# Redesigning a nanobody against a Corchorus E3 ubiquitin transferase

The target was a RING-type E3 ubiquitin transferase from Corchorus, or possibly one domain of it.

Target sequence: MDPYYTICQESDDALEETYLLSPHNLFNMVLDFSYDSAKFSQSVIFRRDLILCEEHGPNLVLSMFPETAASSTLDFVRTAIVPDILSFAEGSNDDPRNRGRKVIKLTVEVDDRYHATDIDSQVIDVSLSYVNFKPASRSGIQSLKRVRYSDENDLLVLSASKKRRVMGSDSSECSICMEEFCNGEESALMPCDHVYHHSCIVRWLETSHYCPLCRYQMPS

Starting nanobody (VHH): QVQLVESGGGLVQAGGSLKVSCAASGRTFSIPAMAWFRQAPGKEREFVSGISWDGSTEYADSVKGRFTISRDNTKNTVSLQMDSLKPEDTAVYYCAAGNIVLDDLDYEAYYQYWGQGTQVTVSS

Modelled complex:
Amino acid sequence: MDPYYTICQESDDALEETYLLSPHNLFNMVLDFSYDSAKFSQSVIFRRDLILCEEHGPNLVLSMFPETAASSTLDFVRTAIVPDILSFAEGSNDDPRNRGRKVIKLTVEVDDRYHATDIDSQVIDVSLSYVNFKPASRSGIQSLKRVRYSDENDLLVLSASKKRRVMGSDSSECSICMEEFCNGEESALMPCDHVYHHSCIVRWLETSHYCPLCRYQMPS
Amino acid sequence: QVQLVESGGGLVQAGGSLKVSCAASGRTFSIPAMAWFRQAPGKEREFVSGISWDGSTEYADSVKGRFTISRDNTKNTVSLQMDSLKPEDTAVYYCAAGNIVLDDLDYEAYYQYWGQGTQVTVSS
Repeated sequence: MDPYYTICQESDDALEETYLLSPHNLFNMVLDFSYDSAKFSQSVIFRRDLILCEEHGPNLVLSMFPETAASSTLDFVRTAIVPDILSFAEGSNDDPRNRGRKVIKLTVEVDDRYHATDIDSQVIDVSLSYVNFKPASRSGIQSLKRVRYSDENDLLVLSASKKRRVMGSDSSECSICMEEFCNGEESALMPCDHVYHHSCIVRWLETSHYCPLCRYQMPS
Repeated sequence: QVQLVESGGGLVQAGGSLKVSCAASGRTFSIPAMAWFRQAPGKEREFVSGISWDGSTEYADSVKGRFTISRDNTKNTVSLQMDSLKPEDTAVYYCAAGNIVLDDLDYEAYYQYWGQGTQVTVSS
């Protein structure tokens, strides 16, 4: 069972002045990793060209992850998450909005609380919560509207169950992984107007054709 | 949070040797950069030696050839072997650690965590 994860760039420039005199352009990579009953967090400053180097980048990013995570999770980190982090980092470095920036801050959030499961127990618990076992149709999943989230662009319809978004004006959060949306992050809009990370809702709909929040039924 | 604890300071005769060590606690994985700085009375703190994520080392010119930095990544411990000590090496030696992957280790702003220091006194 694969962990949920997100990768985004923060607009915060807290470290820009700290490293102004450094001769290097930098990434500030922040990892928040939830596994078992623990939460692991760290921030590492990397010389940008080392991360973008094929020789060093993969091992450097992998070294941010705790060796105490399950081996299947670390395999998924190495084969899927790390390549996605590196691809995102390259894109952020090439982004004209980052031209001249000394520090690019990237946040990686990984939730691996769904890793070693008693299938009978967890299936029953999930079923009781959402009252379904049927996946959405492939065509239904593929037809989900993809949107880029923006704090200034309130295209995401707020439901009563997302009062935090209405009251705070901050980024809303994905109810599947419980992490906030980043500006410019790819999201998926359900026909019921609830919004999730694209990867989160696709994975959810592959096992349940109901909206996690309001139980709106997708084609099955 | 990371905490750094120095040990091994003391009094030594000129020409003698001393080893200072620093252990990082509060995490179970390697800290990318670790370094030693020192401050003599009335002087500004100066870089002594550092060791980077890939084991590369850097030394201030004043200690090159006499001091050797090493680390044990399994224990997040860094050590500084100081040979051929001179009275001018008398200072408080500070351990520093940074979650930073760079090759120019002598810039103080790179280090987020600092120990309380250990006194090294070299008598004539």

The site comprised the target's 43–47 strand and neighbouring L26, a loop at 21–24, and helical residues including T18, Y19, L60 and S63. Numbering is sequential along each chain, not by an antibody scheme.

Each round changed the parent sequence, meaning the best nanobody so far. All structures and outcomes here were computed, and none was checked by experiment.

## Round 1: W53→F/L102→F

In the binder, CDR2 residue W53 lay against target H56 and L60, and CDR3 residue L102 against target H24 and R47. Computed binding fell sharply, and the pair was dropped. No reliable pose emerged to show which phenylalanine was responsible.

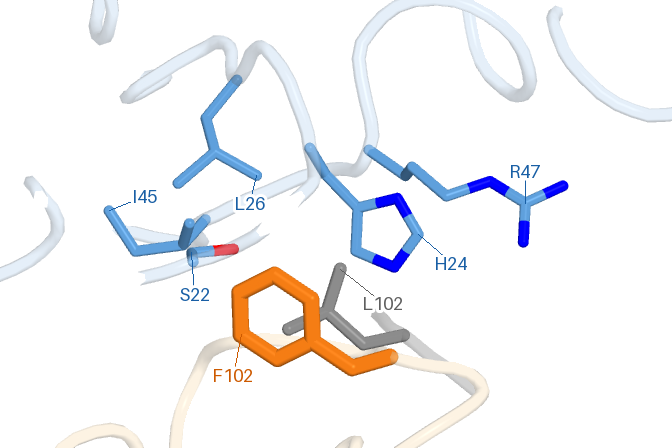
L102→F overlaid on the parent pose near target H24 and R47, with the old side chain gray, the new orange and target residues blue. Each close-up shows one of several predicted models, with close polar atoms joined by dashes; the text counts only contacts that most of the models share.

## Round 2: D103→F/A109→W

In CDR3, D103 formed a salt bridge with target R47, while A109 grazed target T18 and Y19. Predicted affinity was far lower. The complex could not be placed confidently; lost charge pairing or crowding by tryptophan may have contributed.

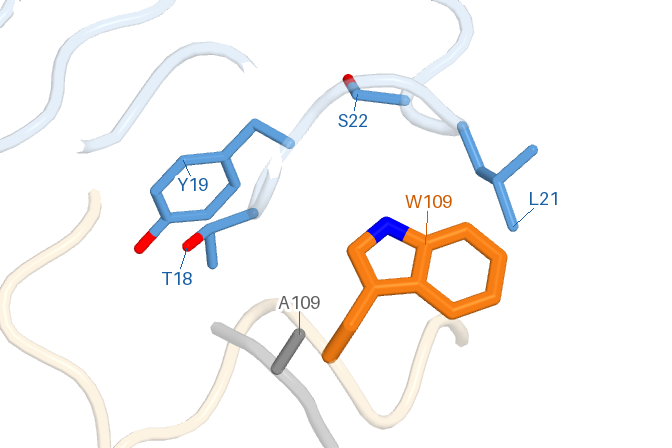
A109→W beside target T18 and Y19.

## Round 3: P32→Y/L102→F

CDR1 residue P32 lightly touched target V44, and binder L102 met target H24 and R47. The variant was predicted to bind much more weakly and had no dependable pose. Two setbacks now cast suspicion on F102, though neither isolated it.

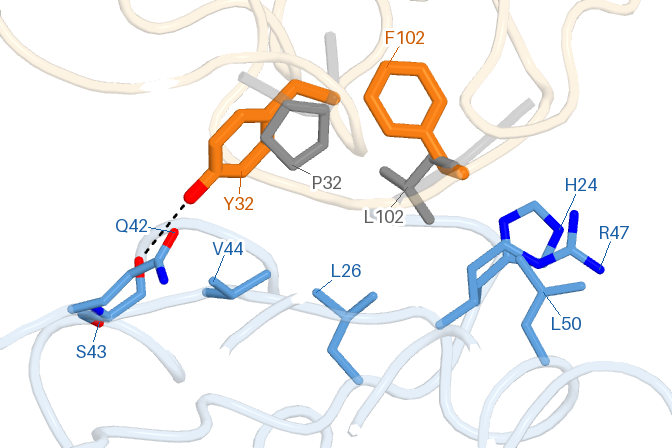
P32→Y/L102→F with target H24, V44 and R47.

## Round 4: P32→F/D104→E

Binder P32 just reached target V44, and D104 in CDR3 hydrogen-bonded to target H24. Computed binding went up, making this the parent sequence.

F32 rested on target V44, while the longer E104 contacted and hydrogen-bonded to target S22. Binder I31 gained target S63, W53 gained L50, and F29 lost F40; L102 exchanged target H24 and R47 for Y19. Either added hydrophobic contact or glutamate's reach could explain the gain.

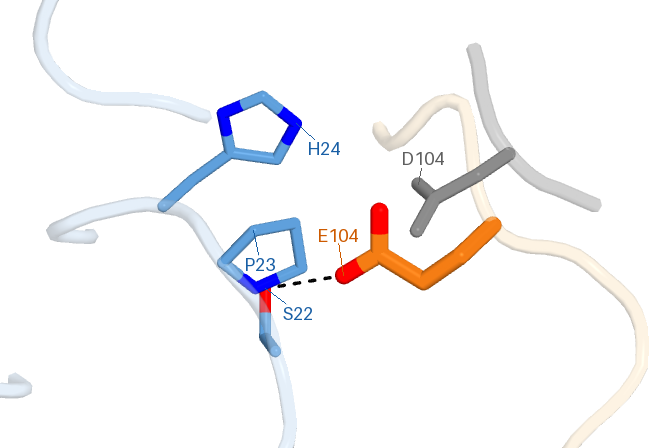
D104→E beside target S22, P23 and H24.

## Round 5: N99→I/Y110→M

CDR3 residue N99 touched target V44, hydrogen-bonded to the S43 backbone and paired its own backbone with I45. Binder Y110 lay against target T18 and Y19. The changes were predicted to weaken binding greatly. No trustworthy pose remained, perhaps because a polar amide, an aromatic ring or both were missed.

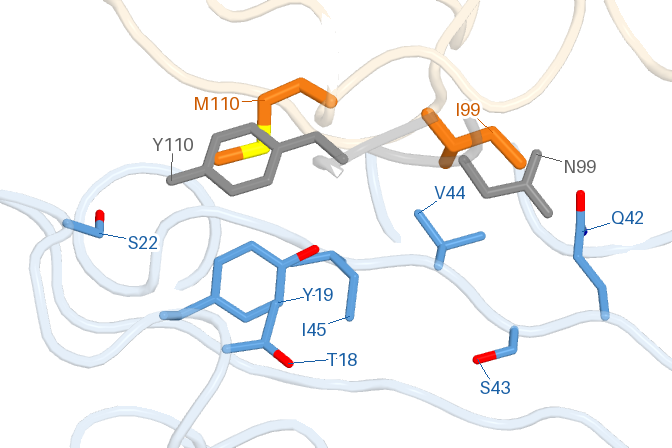
N99→I/Y110→M with target Y19, S43, V44 and I45.

## Round 6: I31→L/N99→V

I31 in CDR1 contacted target S63, while binder N99 ran alongside target residues 43–45. Predicted affinity dropped steeply. The pose moved, leaving L31 only brushing the target. V99 kept the V44 contact and I45 backbone bond but lost the bond to S43, suggesting that valine replaced only part of asparagine's role.

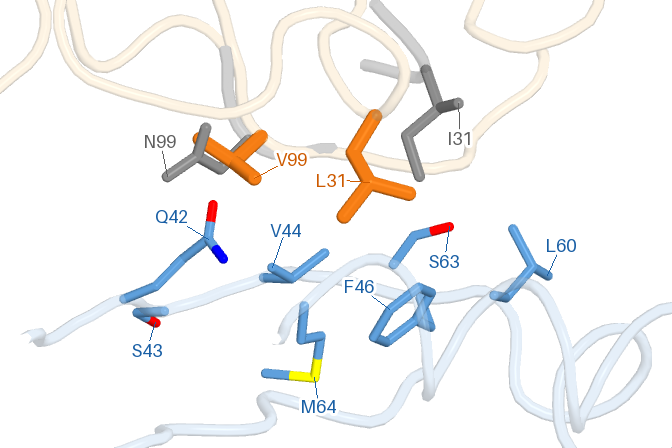
I31→L/N99→V among target S43, V44, F46 and S63.

## Round 7: E104→D/Y110→V

Binder E104 hydrogen-bonded to target S22, and Y110 leaned on target T18 and Y19. Computed binding went far down, with no credible pose. Aspartate had been compatible with the starting interface, so losing the tyrosine ring seemed the likelier cause.

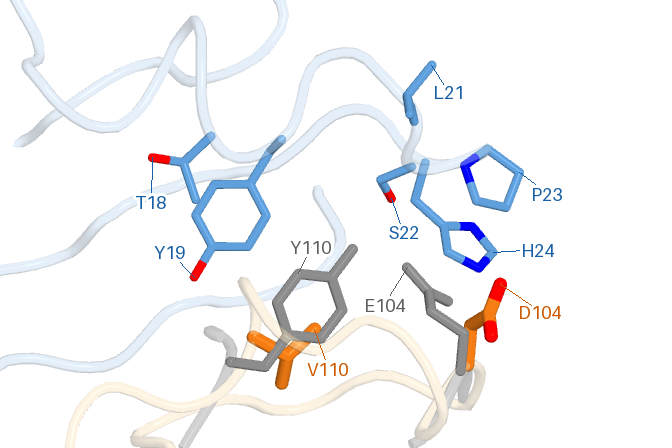
E104→D/Y110→V near target T18, Y19 and S22.

## Round 8: R27→K/A109→V

CDR1 residue R27 touched and hydrogen-bonded to target Q42; binder A109 scarcely reached target T18. This pair was predicted to strengthen binding and entered the parent sequence.

K27 kept the hydrogen bond, V109 settled against T18, and binder L102 gained target I45. Valine's extra methyl groups plausibly filled a small gap, although its effect was not separated from lysine's.

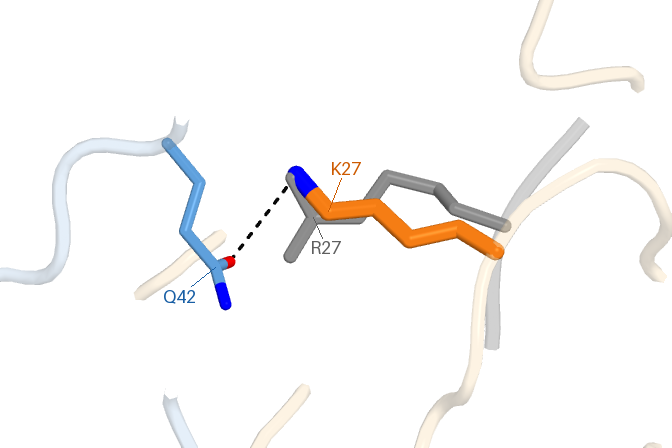
R27→K beside target Q42.

## Round 9: D103→N/V109→I

Binder D103 now hydrogen-bonded to target H24 as well as forming its salt bridge with R47; V109 contacted target T18. Predicted affinity was lower, so the parent sequence stood. I109 still met T18, but neutral N103 made only a hydrogen bond to R47, pointing to the lost charge as the probable cost.

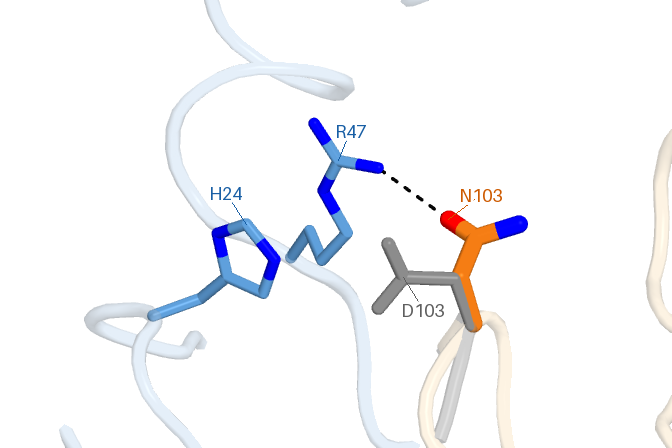
D103→N with target H24 and R47.

## Round 10: I31→L/I100→V

Binder I31 sat against target S63, and CDR3 residue I100 against target I45. The variant was predicted to bind more tightly and became the parent sequence.

L31 had no persistent contact, whereas V100 touched target Y19 as well as I45. Binder F29 regained target F40 and F32 reached S63, though L102 lost I45. The smaller valine may have let CDR3 seat better.

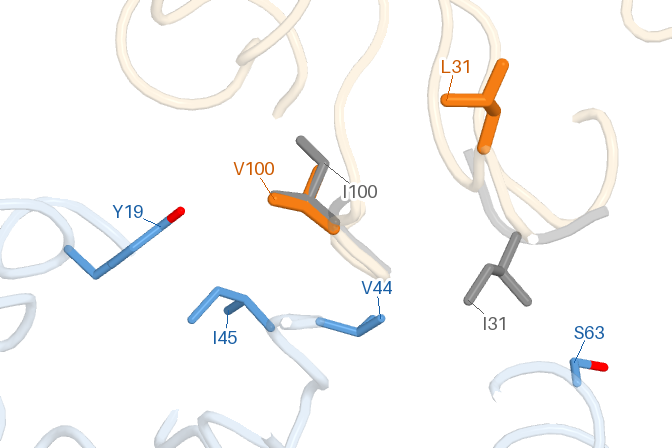
I31→L/I100→V near target Y19, I45 and S63.

## Round 11: S30→T/N99→L

S30 in CDR1 skimmed target Q42 and S63; binder N99 contacted target V44 and the I45 backbone. Computed binding decreased greatly.

In a displaced pose, T30 made no lasting contact, L99 kept V44 but lost the backbone bond, and binder F29 and F32 lost their packing. This parent sequence already lacked the S43 bond, so asparagine may also have mattered for loop shape.

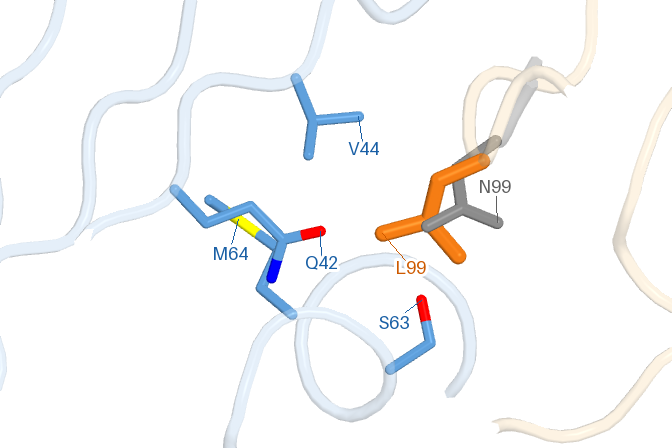
N99→L near target Q42 and V44, with the old binder overlaid on the new pose.

## Round 12: F32→V/Y110→V

Binder F32 covered target V44 and S63, and Y110 met target Y19. Predicted affinity was much lower, and the binding arrangement was uncertain. Either ring might have been missed, but this was the third setback involving Y110.

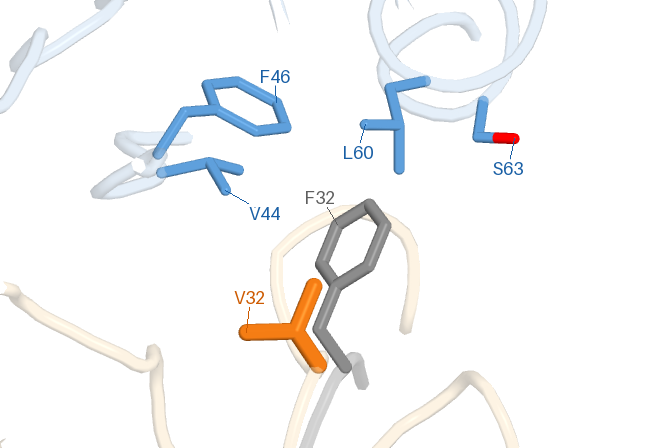
F32→V overlaid on the parent pose near target V44 and S63.

## Round 13: F32→M/W53→D

Binder F32 touched target V44 and S63, while W53 spanned target L50, H56 and L60. The pair was predicted to weaken binding severely. No reliable pose resulted; placing a carboxylate against a leucine-rich surface was probably unfavorable.

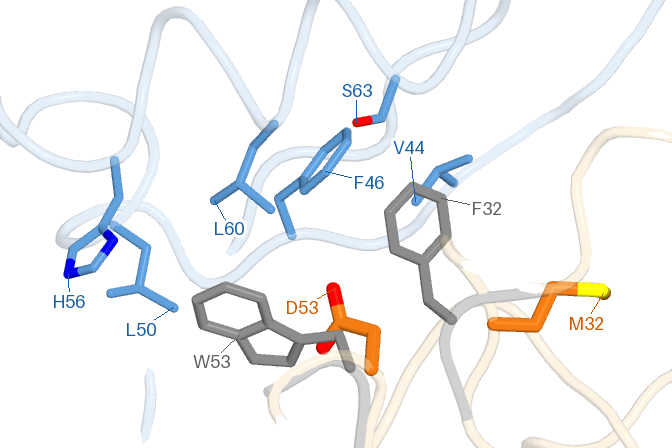
F32→M/W53→D overlaid on the parent pose near target V44, L50, H56 and L60.

## Round 14: F29→L/V101→P

CDR1 residue F29 contacted target F40. V101 in CDR3 made backbone hydrogen bonds with target I45 and R47 and nestled against F46 and L60. Computed binding plunged, leaving no convincing pose. Proline lacks a backbone NH, so it likely disrupted the strand pairing.

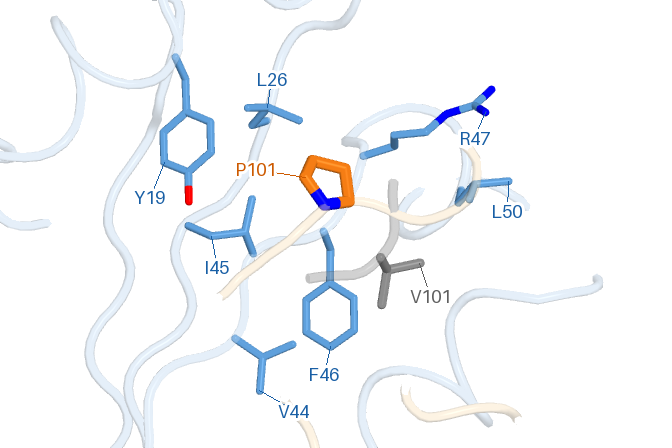
V101→P beside target I45, F46 and R47.

## Round 15: V100→M/E104→Q

Binder V100 touched target Y19 and I45; E104 lay along target S22 and P23, hydrogen-bonding to S22. The variant was predicted to bind far more weakly.

M100 only grazed target V44 and I45, and Q104 retained just P23. Binder F32 lost target S63, and L102 lost Y19. Flexible methionine may have fitted poorly, and glutamine may have been a poorer hydrogen-bond acceptor than glutamate.

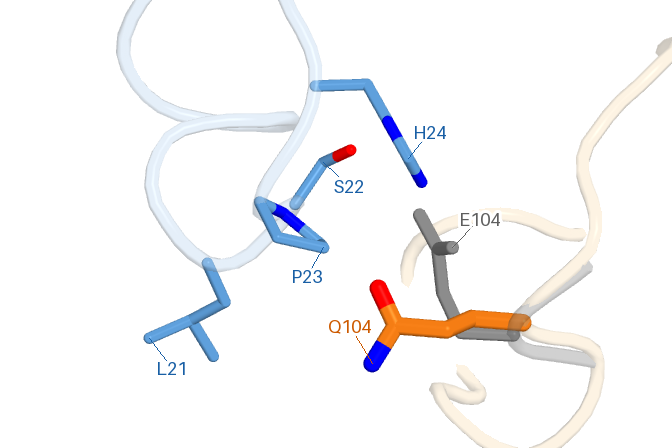
E104→Q near target S22 and P23.

## Round 16: F32→T/G98→A

Binder F32 rested on target V44 and S63, while G98 in CDR3 had no regular target partner. Predicted affinity was higher, and both changes were kept.

Neither new residue held a stable contact, but binder L31 now met target V44, F46 and S63, while W53 lost H56. The smaller threonine may have made room for leucine, or alanine may have stiffened CDR3; the contacts did not distinguish these explanations.

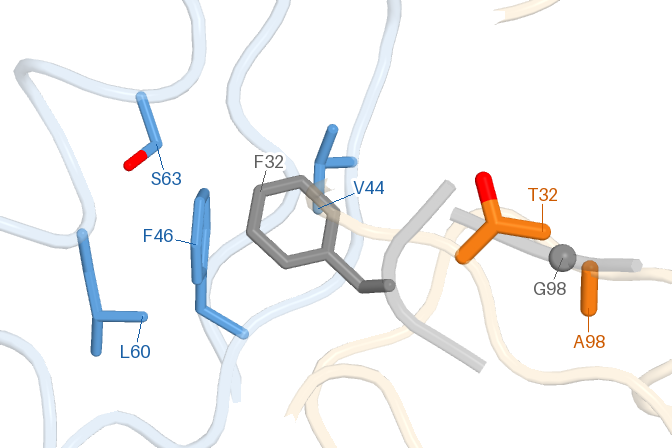
F32→T/G98→A with target V44, F46 and S63.

## The final design and what the target wants

Round 16 gave the best design, carrying R27→K/I31→L/P32→T/G98→A/I100→V/D104→E/A109→V. It was predicted to bind far more tightly than the starting nanobody, through a confidently modelled interface.

Final sequence: QVQLVESGGGLVQAGGSLKVSCAASGKTFSLTAMAWFRQAPGKEREFVSGISWDGSTEYADSVKGRFTISRDNTKNTVSLQMDSLKPEDTAVYYCAAANVVLDELDYEVYYQYWGQGTQVTVSS

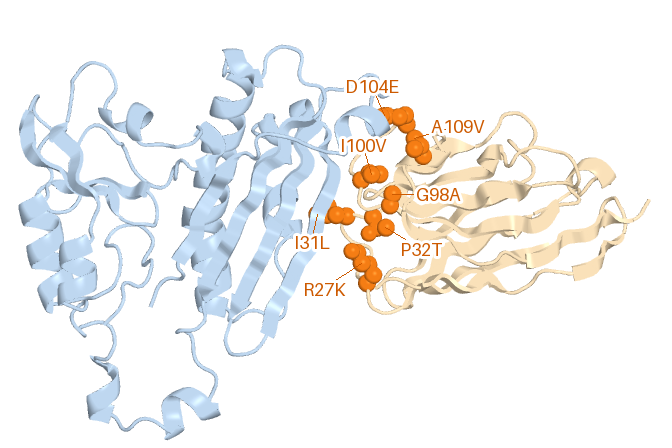
The final complex, with the target pale blue, the binder pale orange and side chains that differ from the start as orange spheres.

The predictions favored a CDR3 whose backbone pairs with target I45 and R47, using asparagine at binder position 99 and compact valines at 100 and 101. Beside this core they favored acidic side chains: D103 for target R47 and H24, and E104 for target S22.

Hydrophobic contacts completed the interface. Binder L31 met target V44, F46, S63 and M64, and W53 met L60. Binder L102 and Y110 lay against target Y19, Y107 against L21, and V109 against T18. Position 32 did not need a ring in this final setting.

The predictions disfavored variants with aliphatic residues at 99, methionine at 100, proline at 101, phenylalanine at 102, neutral residues at 103 or 104, or replacements for W53 or Y110. Because every change was made in a pair, these single-position preferences remain inferences.